Client: The target is a ThiI AANH domain-containing protein: MKQRVVCLISGGIDSPVAAWLMLKKGYEIVALFAYSELDEASLKRFLDVIRILNKHAKKKIKTFIYKPKYDLLSFNRYVVRHAYIIERRIMLRVANELAKRLDAKAIVTGDSLAQVSSQTLENLFVIDKASELPVIRPLIGMNKDEIIKLAKEIGTYEVSIRKVKQECGSLSICIRKPVTRARLEKVERLEEEIDIEKMYKDSIKTLKEITQLV

The starting design is a 67-residue minibinder: MKKIKKAIKKYIKAMKKYGDDASILFILMVQIVNDLSDEEIDEFFKLLKEDPEYQELLEKYIKRKYK

Folding the sequences together gives this model.
């Protein structure tokens, strides 16, 4: 059973643990990281996490980055309030494209319920509607202490706690007042207003394999 | 009021520094307004759109992006 999955991996604590759990179940993983030039330390941390995960993998982990592409014309109060959801929907669209190219069958994230106010069932529903593939959340029912214990066992914890500017995914948006009960219709209207399709396509064009981890 | 005007000045300064890099400017926008209440964010965008310096910078961005 060597099916391939695309893992949304940052250098944070949670997503490397989710990816490791997929490795333990015998899946081949492909790593996808949203890169921002604003935070070069975040890229270095991510690559160090991948080096550690490779010690647990039977095959070298194919590793990809992309650069999120946004448009100044799209900035408004509603986009700011929904930034987390919009970012995650873009991430899933890019992950789906990568999965098509690599014949991967699912997307994996490090999300768990109730750890942060933005990770609600309502928000997950709206986010997942951007994916044509199943979104697997190995950590969905785990608390922070359980995740940290696994991160220490894997060896990624000390790398993950390094300070970086982006702590919450590709944009590292640690929004204090996130939308917690997003509505799909509202998000879809916002995305039409901002031409989200162009942002997806431009972001996908930046998709690049990182081949020099050694 | 004072923190809203400070946030606007921060964002305009970022627009001057980073120019056409909408990805960096989005990150900075979210960070700058992250501590504002919903009502303060509404006022931020209202005052930003009225700011002549912002309008000039936005017009330059439009010309470059769609030309």
């Amino acid at each position: 059973m060597k099916q391939r999955v695309v893992c949304l991996i940052s250098g944070g604590i949670d997503s490397p643990v989710a990816a490791w759990l997929m490795l333990k179940k015998g899946y081949e993983i492909v790593a996808l990281f949203a890169y921002s030039e604003l935070d070069e330390a975040s890229l270095k941390r991510f690559l160090d996490v991948i080096r550690i995960l490779n010690k647990h993998a039977k095959k070298k982990i194919k590793t990809f980055i992309y650069k999120p592409k946004y448009d100044l014309l799209s900035f408004n109060r509603y986009v700011v309030r929904h930034a987390y959801i919009i970012e995650r929907r873009i991430m899933l669209r890019v992950a789906n494209e990568l999965a098509k190219r690599l014949d991967a069958k699912a997307i994996v994230t490090g999300d768990s319920l109730a750890q942060v106010s933005s990770q609600t069932l309502e928000n997950l529903f709206v986010i997942d509607k951007a994916s044509e593939l199943p979104v697997i959340r190995p950590l969905i029912g785990m608390n922070k202490d359980e995740i940290i214990k696994l991160a220490k066992e894997i060896g990624t914890y000390e790398v993950s706690i390094r300070k970086v500017k982006q702590e919450c995914g590709s944009l590292s948006i640690c929004i204090r007042k996130p939308v917690t009960r997003a509505r799909l219709e509202k998000v879809e209207r916002l995305e039409e207003e901002i031409d989200i399709e162009k942002m997806y396509k431009d972001s996908i064009k930046t998709l690049k394999e990182i081949t020099q981890l050694v | 009021m004072k923190k809203i005007k400070k946030a606007i000045k921060k964002y305009i300064k970022a627009m001057k520094k980073y120019g056409d890099d909408a990805s960096i400017l989005f990150i900075l926008m979210v960070q700058i307004v992250n501590d504002l209440s919903d009502e303060e964010i509404d006022e931020f965008f209202k005052l930003l759109k009225e700011d002549p310096e912002y309008q000039e910078l936005l017009e330059k961005y439009i010309k470059r992006k769609y030309k």

How does it sit?

Consultant: All structures and binding outcomes here are predictions, with no measured affinities behind them. The binder's second helix lies along a largely hydrophobic surface, with its Ala22 against target Asp71 and Leu72, and its Phe26 against target Tyr70, Phe75, Val79 and Ala83. In the next loop, binder Asn34 hydrogen-bonds to the backbone of target Cys174 and Arg176. From the third helix, Asp38 and Asp42 form salt bridges with target Arg81 and Arg77, respectively, while Phe45 covers the target's Phe75, Asn76, Arg77 and Val80. Tyr61, in the fourth helix, hydrogen-bonds to target Asp71.

Client: Take this as the parent, the best design so far. What do A22L and D42K do?

Consultant: Predicted binding is greatly reduced, and no reliable pose emerges. Leucine may crowd target Asp71 and Leu72, while lysine puts a positive charge where Asp42 pairs with target Arg77. Either could be responsible.

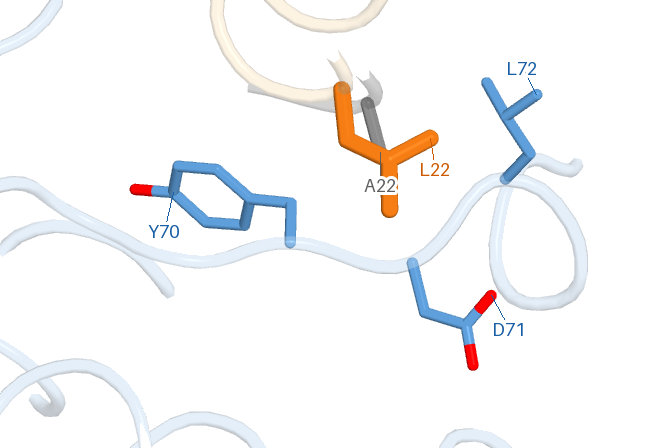
A22L overlaid on the parent's pose near target Tyr70, Asp71 and Leu72, with the old side chain gray, the new one orange and target residues blue. In every panel, a dashed line is a polar contact in that particular model; only those that persist from model to model count as bonds in the text.

Client: What about V33W, N34L and D42Q?

Consultant: Predicted affinity falls sharply, leaving the binder's placement uncertain. Tryptophan is much bulkier than the valine touching target Val80, leucine lacks Asn34's hydrogen-bonding amide, and glutamine cannot keep the salt bridge to target Arg77.

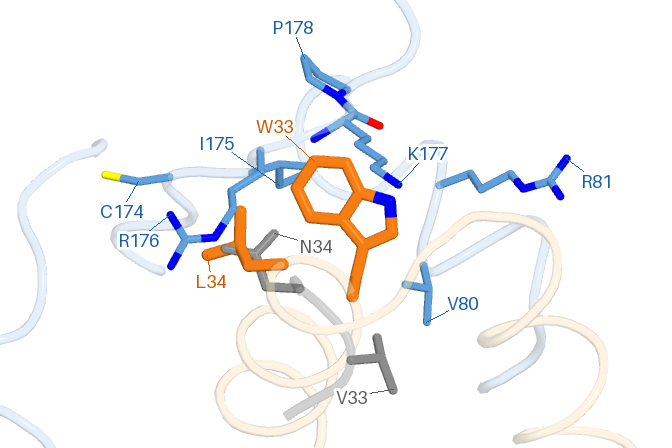
N34L and V33W overlaid on the parent's pose near target Val80, Cys174 and Arg176.

Client: And S23E, V33N and D35E?

Consultant: They are predicted to destabilize the complex. Glu23 trades serine's hydrogen bond to the backbone of target Pro68 for one to target Ser36. Asn33 still meets target Val80, but is a polar partner for it, and Glu35 loses the loop's salt bridge to target Arg176 despite keeping its charge. Several hydrophobic contacts also disappear.

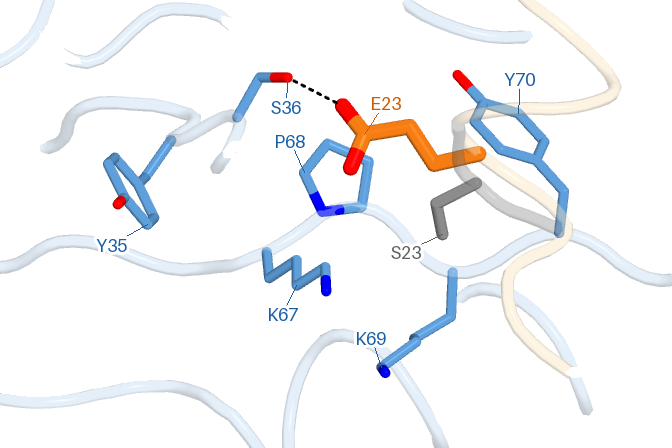
S23E near target Ser36, Pro68 and Tyr70.

Client: How does a mutant with S23N and V33K fare?

Consultant: Predicted binding is much reduced, with no dependable pose. Lysine would bring a positive charge beside target Val80 and near Arg81, plausibly a poor match. Asparagine may also disturb Ser23's hydrogen bond to the target backbone.

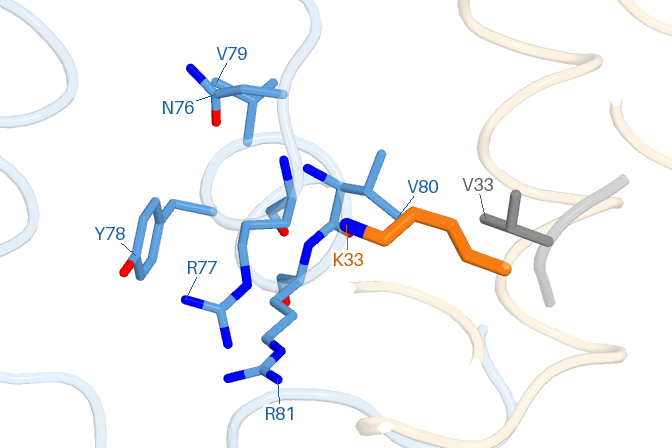
V33K overlaid on the parent's pose near target Arg77, Val80 and Arg81.

Client: What happens with F26Y, I27E and F45Y?

Consultant: Predicted affinity falls, and the binder shifts. Tyr26 leaves phenylalanine's hydrophobic site for target Asp71, Leu73 and Leu171, perhaps because its hydroxyl fits that site poorly. Glu27 gives up isoleucine's contact with target Leu38 and only grazes Lys165. Tyr45 hydrogen-bonds to the backbone of target Leu73 but leaves Arg77.

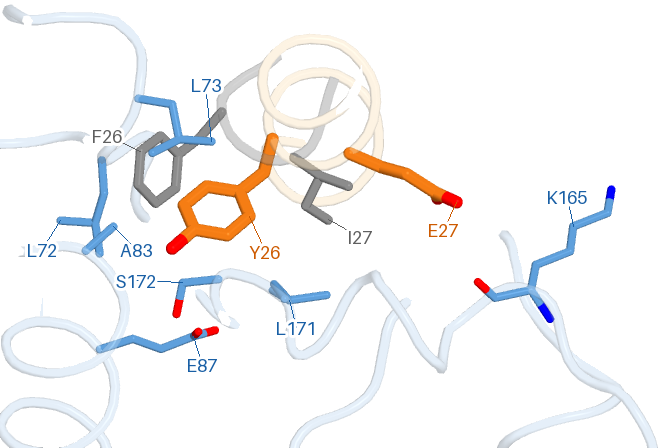
F26Y and I27E with target Leu73, Ala83, Lys165 and Leu171.

Client: What about A22F, N34H and D42S?

Consultant: This mutant is predicted to destabilize the complex severely, and has no trustworthy pose. Rings replace small side chains beside target Leu72 and Arg176, which may crowd both places, and serine removes the charge facing target Arg77.

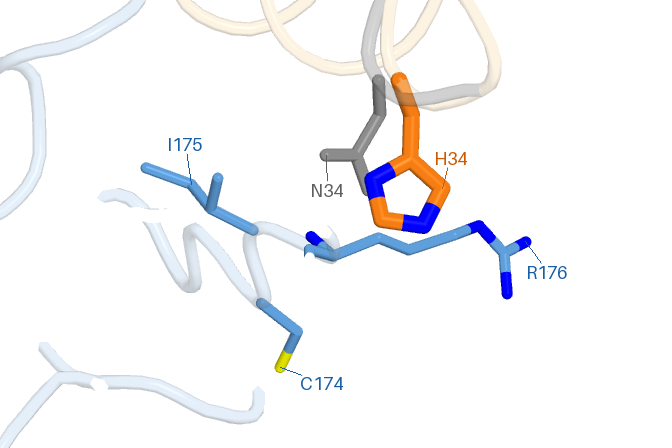
N34H overlaid on the parent's pose near target Cys174, Ile175 and Arg176.

Client: And Y11I with F45Y?

Consultant: Predicted binding is reduced. In the first helix, Tyr11 only brushes target Leu72 and Phe75, and isoleucine makes no lasting contact. Tyr45 gains a hydrogen bond to the backbone of target Phe75 but loses Asn76, Arg77 and Val80. That bond may be poor compensation for phenylalanine's broad coverage.

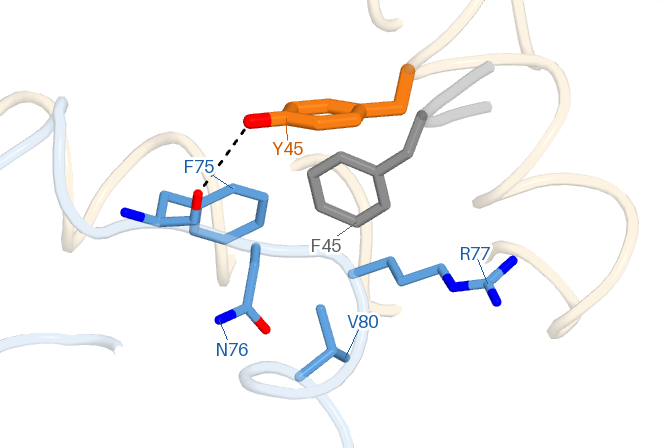
F45Y with target Phe75, Asn76, Arg77 and Val80.

Client: What do F26L and N34A do?

Consultant: Predicted affinity rises, and this mutant becomes the parent. Leu26 keeps target Tyr70, Phe75 and Ala83, losing Val79. Ala34 gives up asparagine's hydrogen bonds but still touches target Arg176. Binder Val30 now reaches target Val80, and binder Ser23 rests against target Tyr70 instead of bonding to Pro68. Smaller side chains may let the helix settle better, though neither substitution can be credited alone.

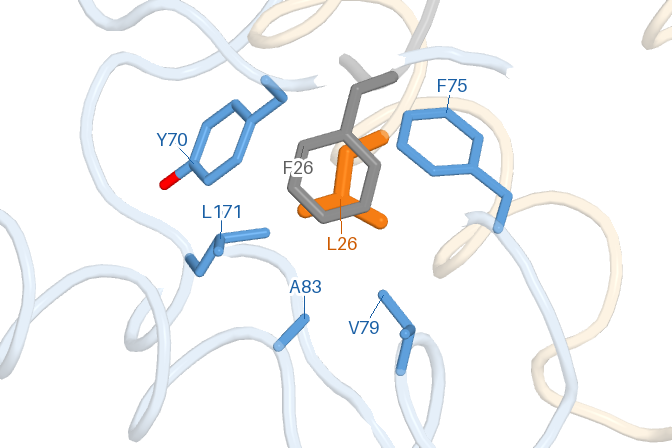
F26L with target Tyr70, Phe75, Val79 and Ala83.

Client: On that parent, what about D21N, L36Y and F45K?

Consultant: Predicted binding is greatly reduced, and the pose becomes unreliable. In the parent's loops, Asp21 hydrogen-bonds to target Ser36, and Leu36 bonds through its backbone to target Arg81. The likeliest culprit is lysine, which replaces Phe45's ring with a positive charge beside target Arg77.

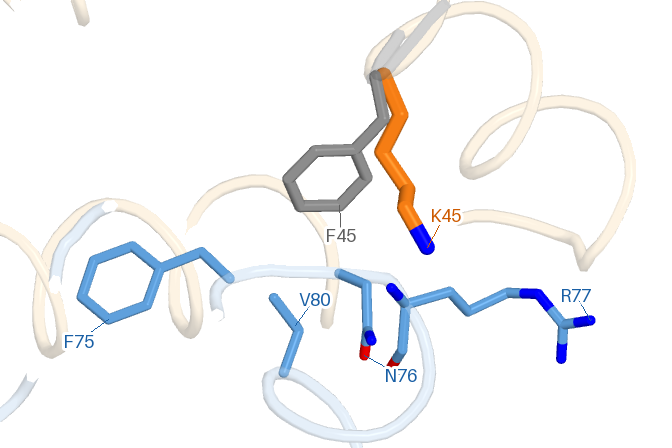
F45K overlaid on the parent's pose near target Phe75, Arg77 and Val80.

Client: And A22F, I27Y and F45N?

Consultant: Predicted affinity drops steeply, with no convincing placement. Ala22 now sits against target Tyr70 and Leu72, and Ile27 against target Cys168 and Leu171, so rings might crowd either spot. Small, polar asparagine is also unlikely to cover the surface under Phe45.

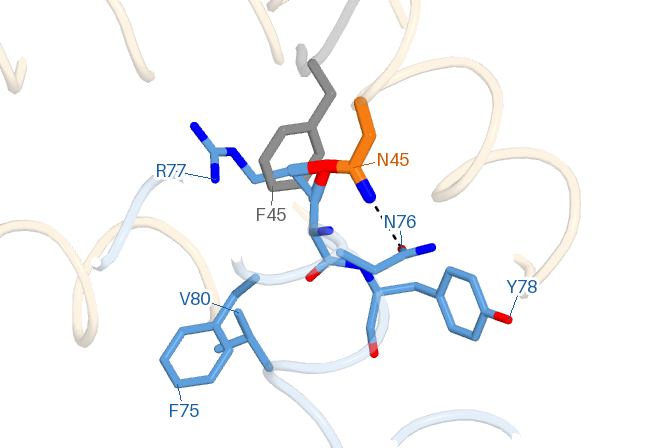
F45N with target Phe75, Asn76, Arg77 and Val80.

Client: How about I27K, L36F and I41V?

Consultant: Together they are predicted to stabilize the complex, and all three carry into the new parent. Lys27 loses target Cys168 but keeps Leu171, and its charge may suit nearby target Glu87. Phe36 retains the backbone hydrogen bond to target Arg81, and Val41 touches target Arg77 as isoleucine does. These similar contacts leave the gain largely unexplained.

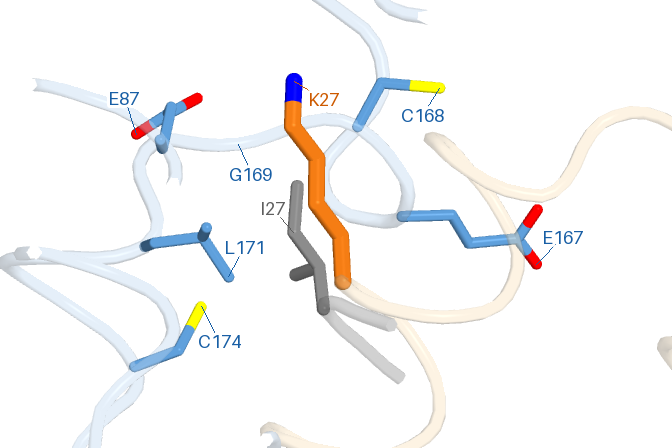
I27K with target Glu87, Cys168 and Leu171.

Client: What do D21N and I24V do to that parent?

Consultant: Predicted binding is essentially unchanged, so the parent stays. Asn21 still hydrogen-bonds to target Ser36, now at its backbone, and removes a negative charge near target Glu37. Val24 keeps isoleucine's contacts with target Ser36 and Leu38. This edge seems tolerant of conservative changes.

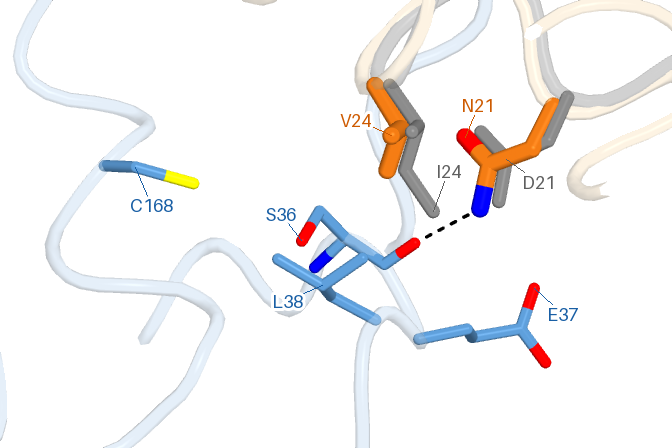
I24V and D21N with target Ser36, Glu37 and Leu38.

Client: And A22P with V33T?

Consultant: Predicted affinity falls a long way. Pro22 still meets target Tyr70 and Leu72, and Thr33, like valine, only skims target Val80 and Arg81, so the contacts do not explain it. Proline's rigid backbone or threonine's polarity might unsettle the second helix.

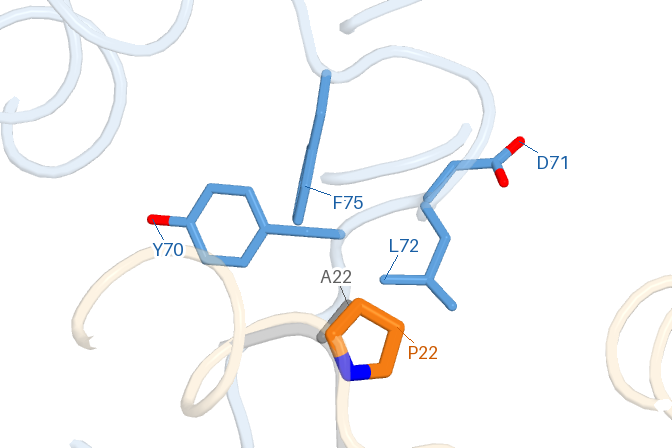
A22P with target Tyr70, Asp71, Leu72 and Phe75.

Client: What about A34V and D42S?

Consultant: The pair is predicted to destabilize the complex greatly, leaving no credible pose. Branched valine may fit poorly where alanine touches target Arg176, and serine forfeits the salt bridge to target Arg77. Every Asp42 replacement so far accompanies a large predicted loss, though never on its own.

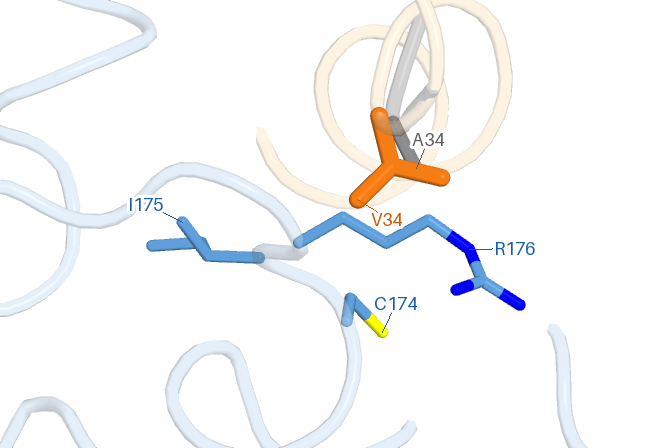
A34V overlaid on the parent's pose near target Cys174, Ile175 and Arg176.

Client: How do K5N, I8V and L58I fare?

Consultant: Predicted affinity holds about level, and none is kept. Positions 5 and 8, in the first helix, make no persistent target contact before or after. In the fourth helix, Ile58 meets target Leu73 as leucine does. Binder Lys27 gains a salt bridge to target Glu87 while binder Phe45 loses target Arg77, changes that may offset each other.

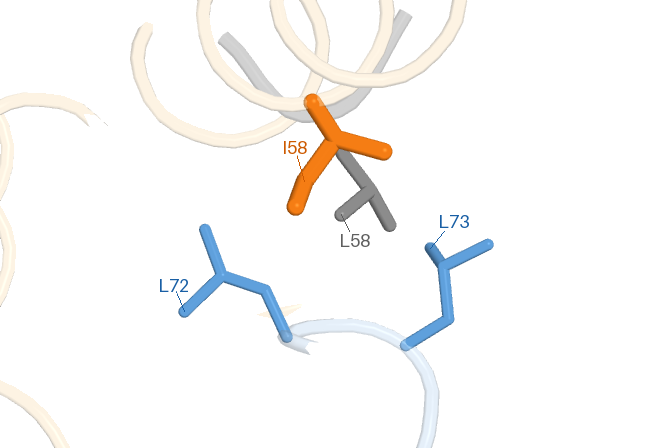
L58I with target Leu72 and Leu73.

Client: And I8V, Y11F and D21N?

Consultant: Predicted binding is about the same, so the parent stands. Val8 stays clear of the target, and Asn21 again bonds to the backbone of target Ser36. Phe11 sits more firmly against target Leu72 and Phe75 than tyrosine does, but binder Ala22 loses Leu72, perhaps cancelling any benefit.

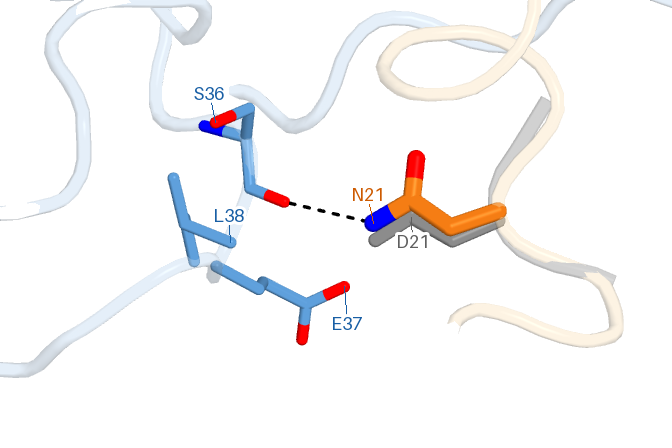
D21N with target Ser36, Glu37 and Leu38.

Client: What about S23G, I24V and V41I?

Consultant: Predicted affinity hardly moves, and the parent is retained. Ser23 only grazes target Pro68, and glycine only grazes Tyr70. Val24 keeps target Leu38 but loses Ser36, and the restored Ile41 still touches target Arg77. Valine at 41 therefore seems inessential.

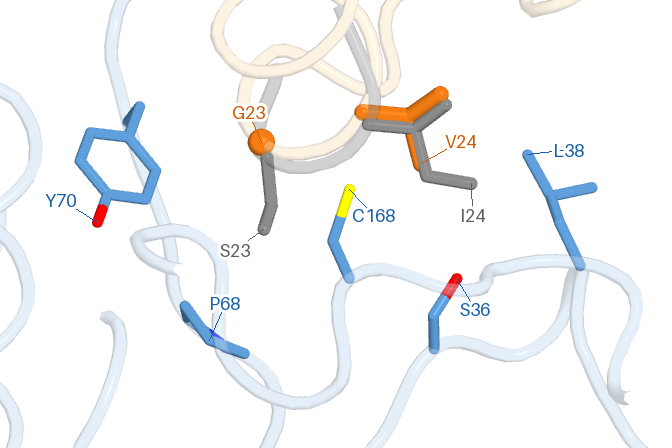
I24V and S23G with target Ser36, Leu38, Pro68 and Tyr70.

Client: And A22R with D38S?

Consultant: Predicted binding is sharply reduced, with no well-defined pose. Arginine puts a long, charged side chain where alanine fits against target Tyr70 and Leu72. Serine removes Asp38's salt bridges, which in this parent reach both target Arg77 and Arg81. Either could account for the loss.

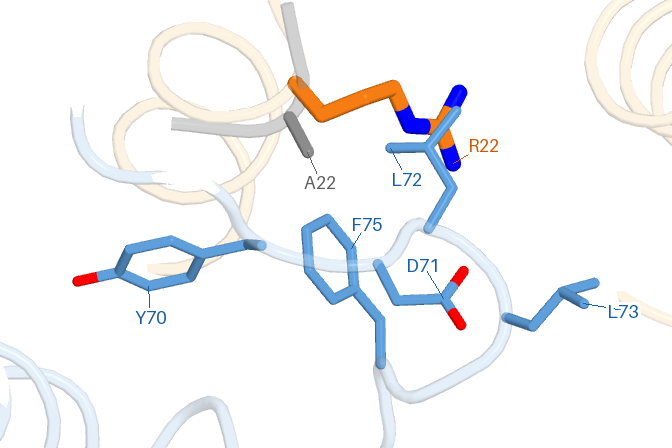
A22R overlaid on the parent's pose near target Tyr70, Asp71 and Leu72.

Client: Which design is best overall?

Consultant: The one carrying F26L, I27K, N34A, L36F and I41V. Its predicted binding is greatly improved over the start, and its interface is modelled with confidence.

Its sequence is: MKKIKKAIKKYIKAMKKYGDDASILLKLMVQIVADFSDEEVDEFFKLLKEDPEYQELLEKYIKRKYK

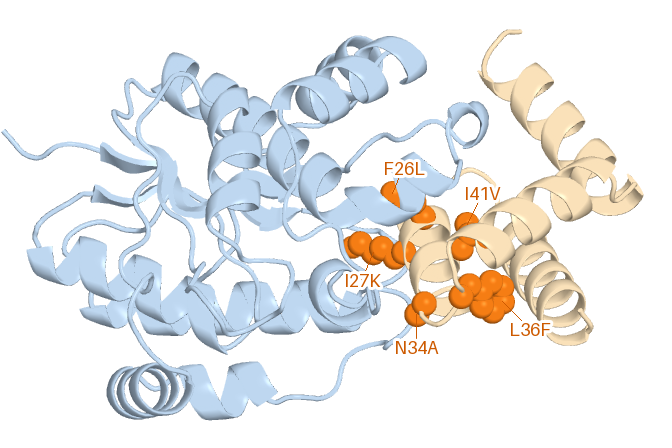
The final complex, with the target pale blue, the binder pale orange and side chains that differ from the start as orange spheres.

Client: So what does this target want from a binder?

Consultant: The predictions favor a compact hydrophobic helix face, with binder Ala22, Leu25, Leu26, Met29 and Val30 covering the target's Tyr70, Leu72, Phe75, Val80 and Leu171. They favor phenylalanine at binder position 45, with Asp38 and Asp42 facing the target's Arg77 and Arg81. Binder Ala34 rests against target Arg176, and Lys27 against target Leu171. In the fourth helix, Tyr61 and Lys65 supply polar partners for target Asp71, while Leu58 and Ile62 cover target Leu73.

Conservative changes at binder positions 21, 24 and 58 appear tolerated. The predictions argue against bulk or proline at 22, polar or large residues at 33, bigger replacements for Ala34, tyrosine or polar residues at 45, and removing either acid facing the arginines. Each of those warnings is an inference from substitutions made in combination.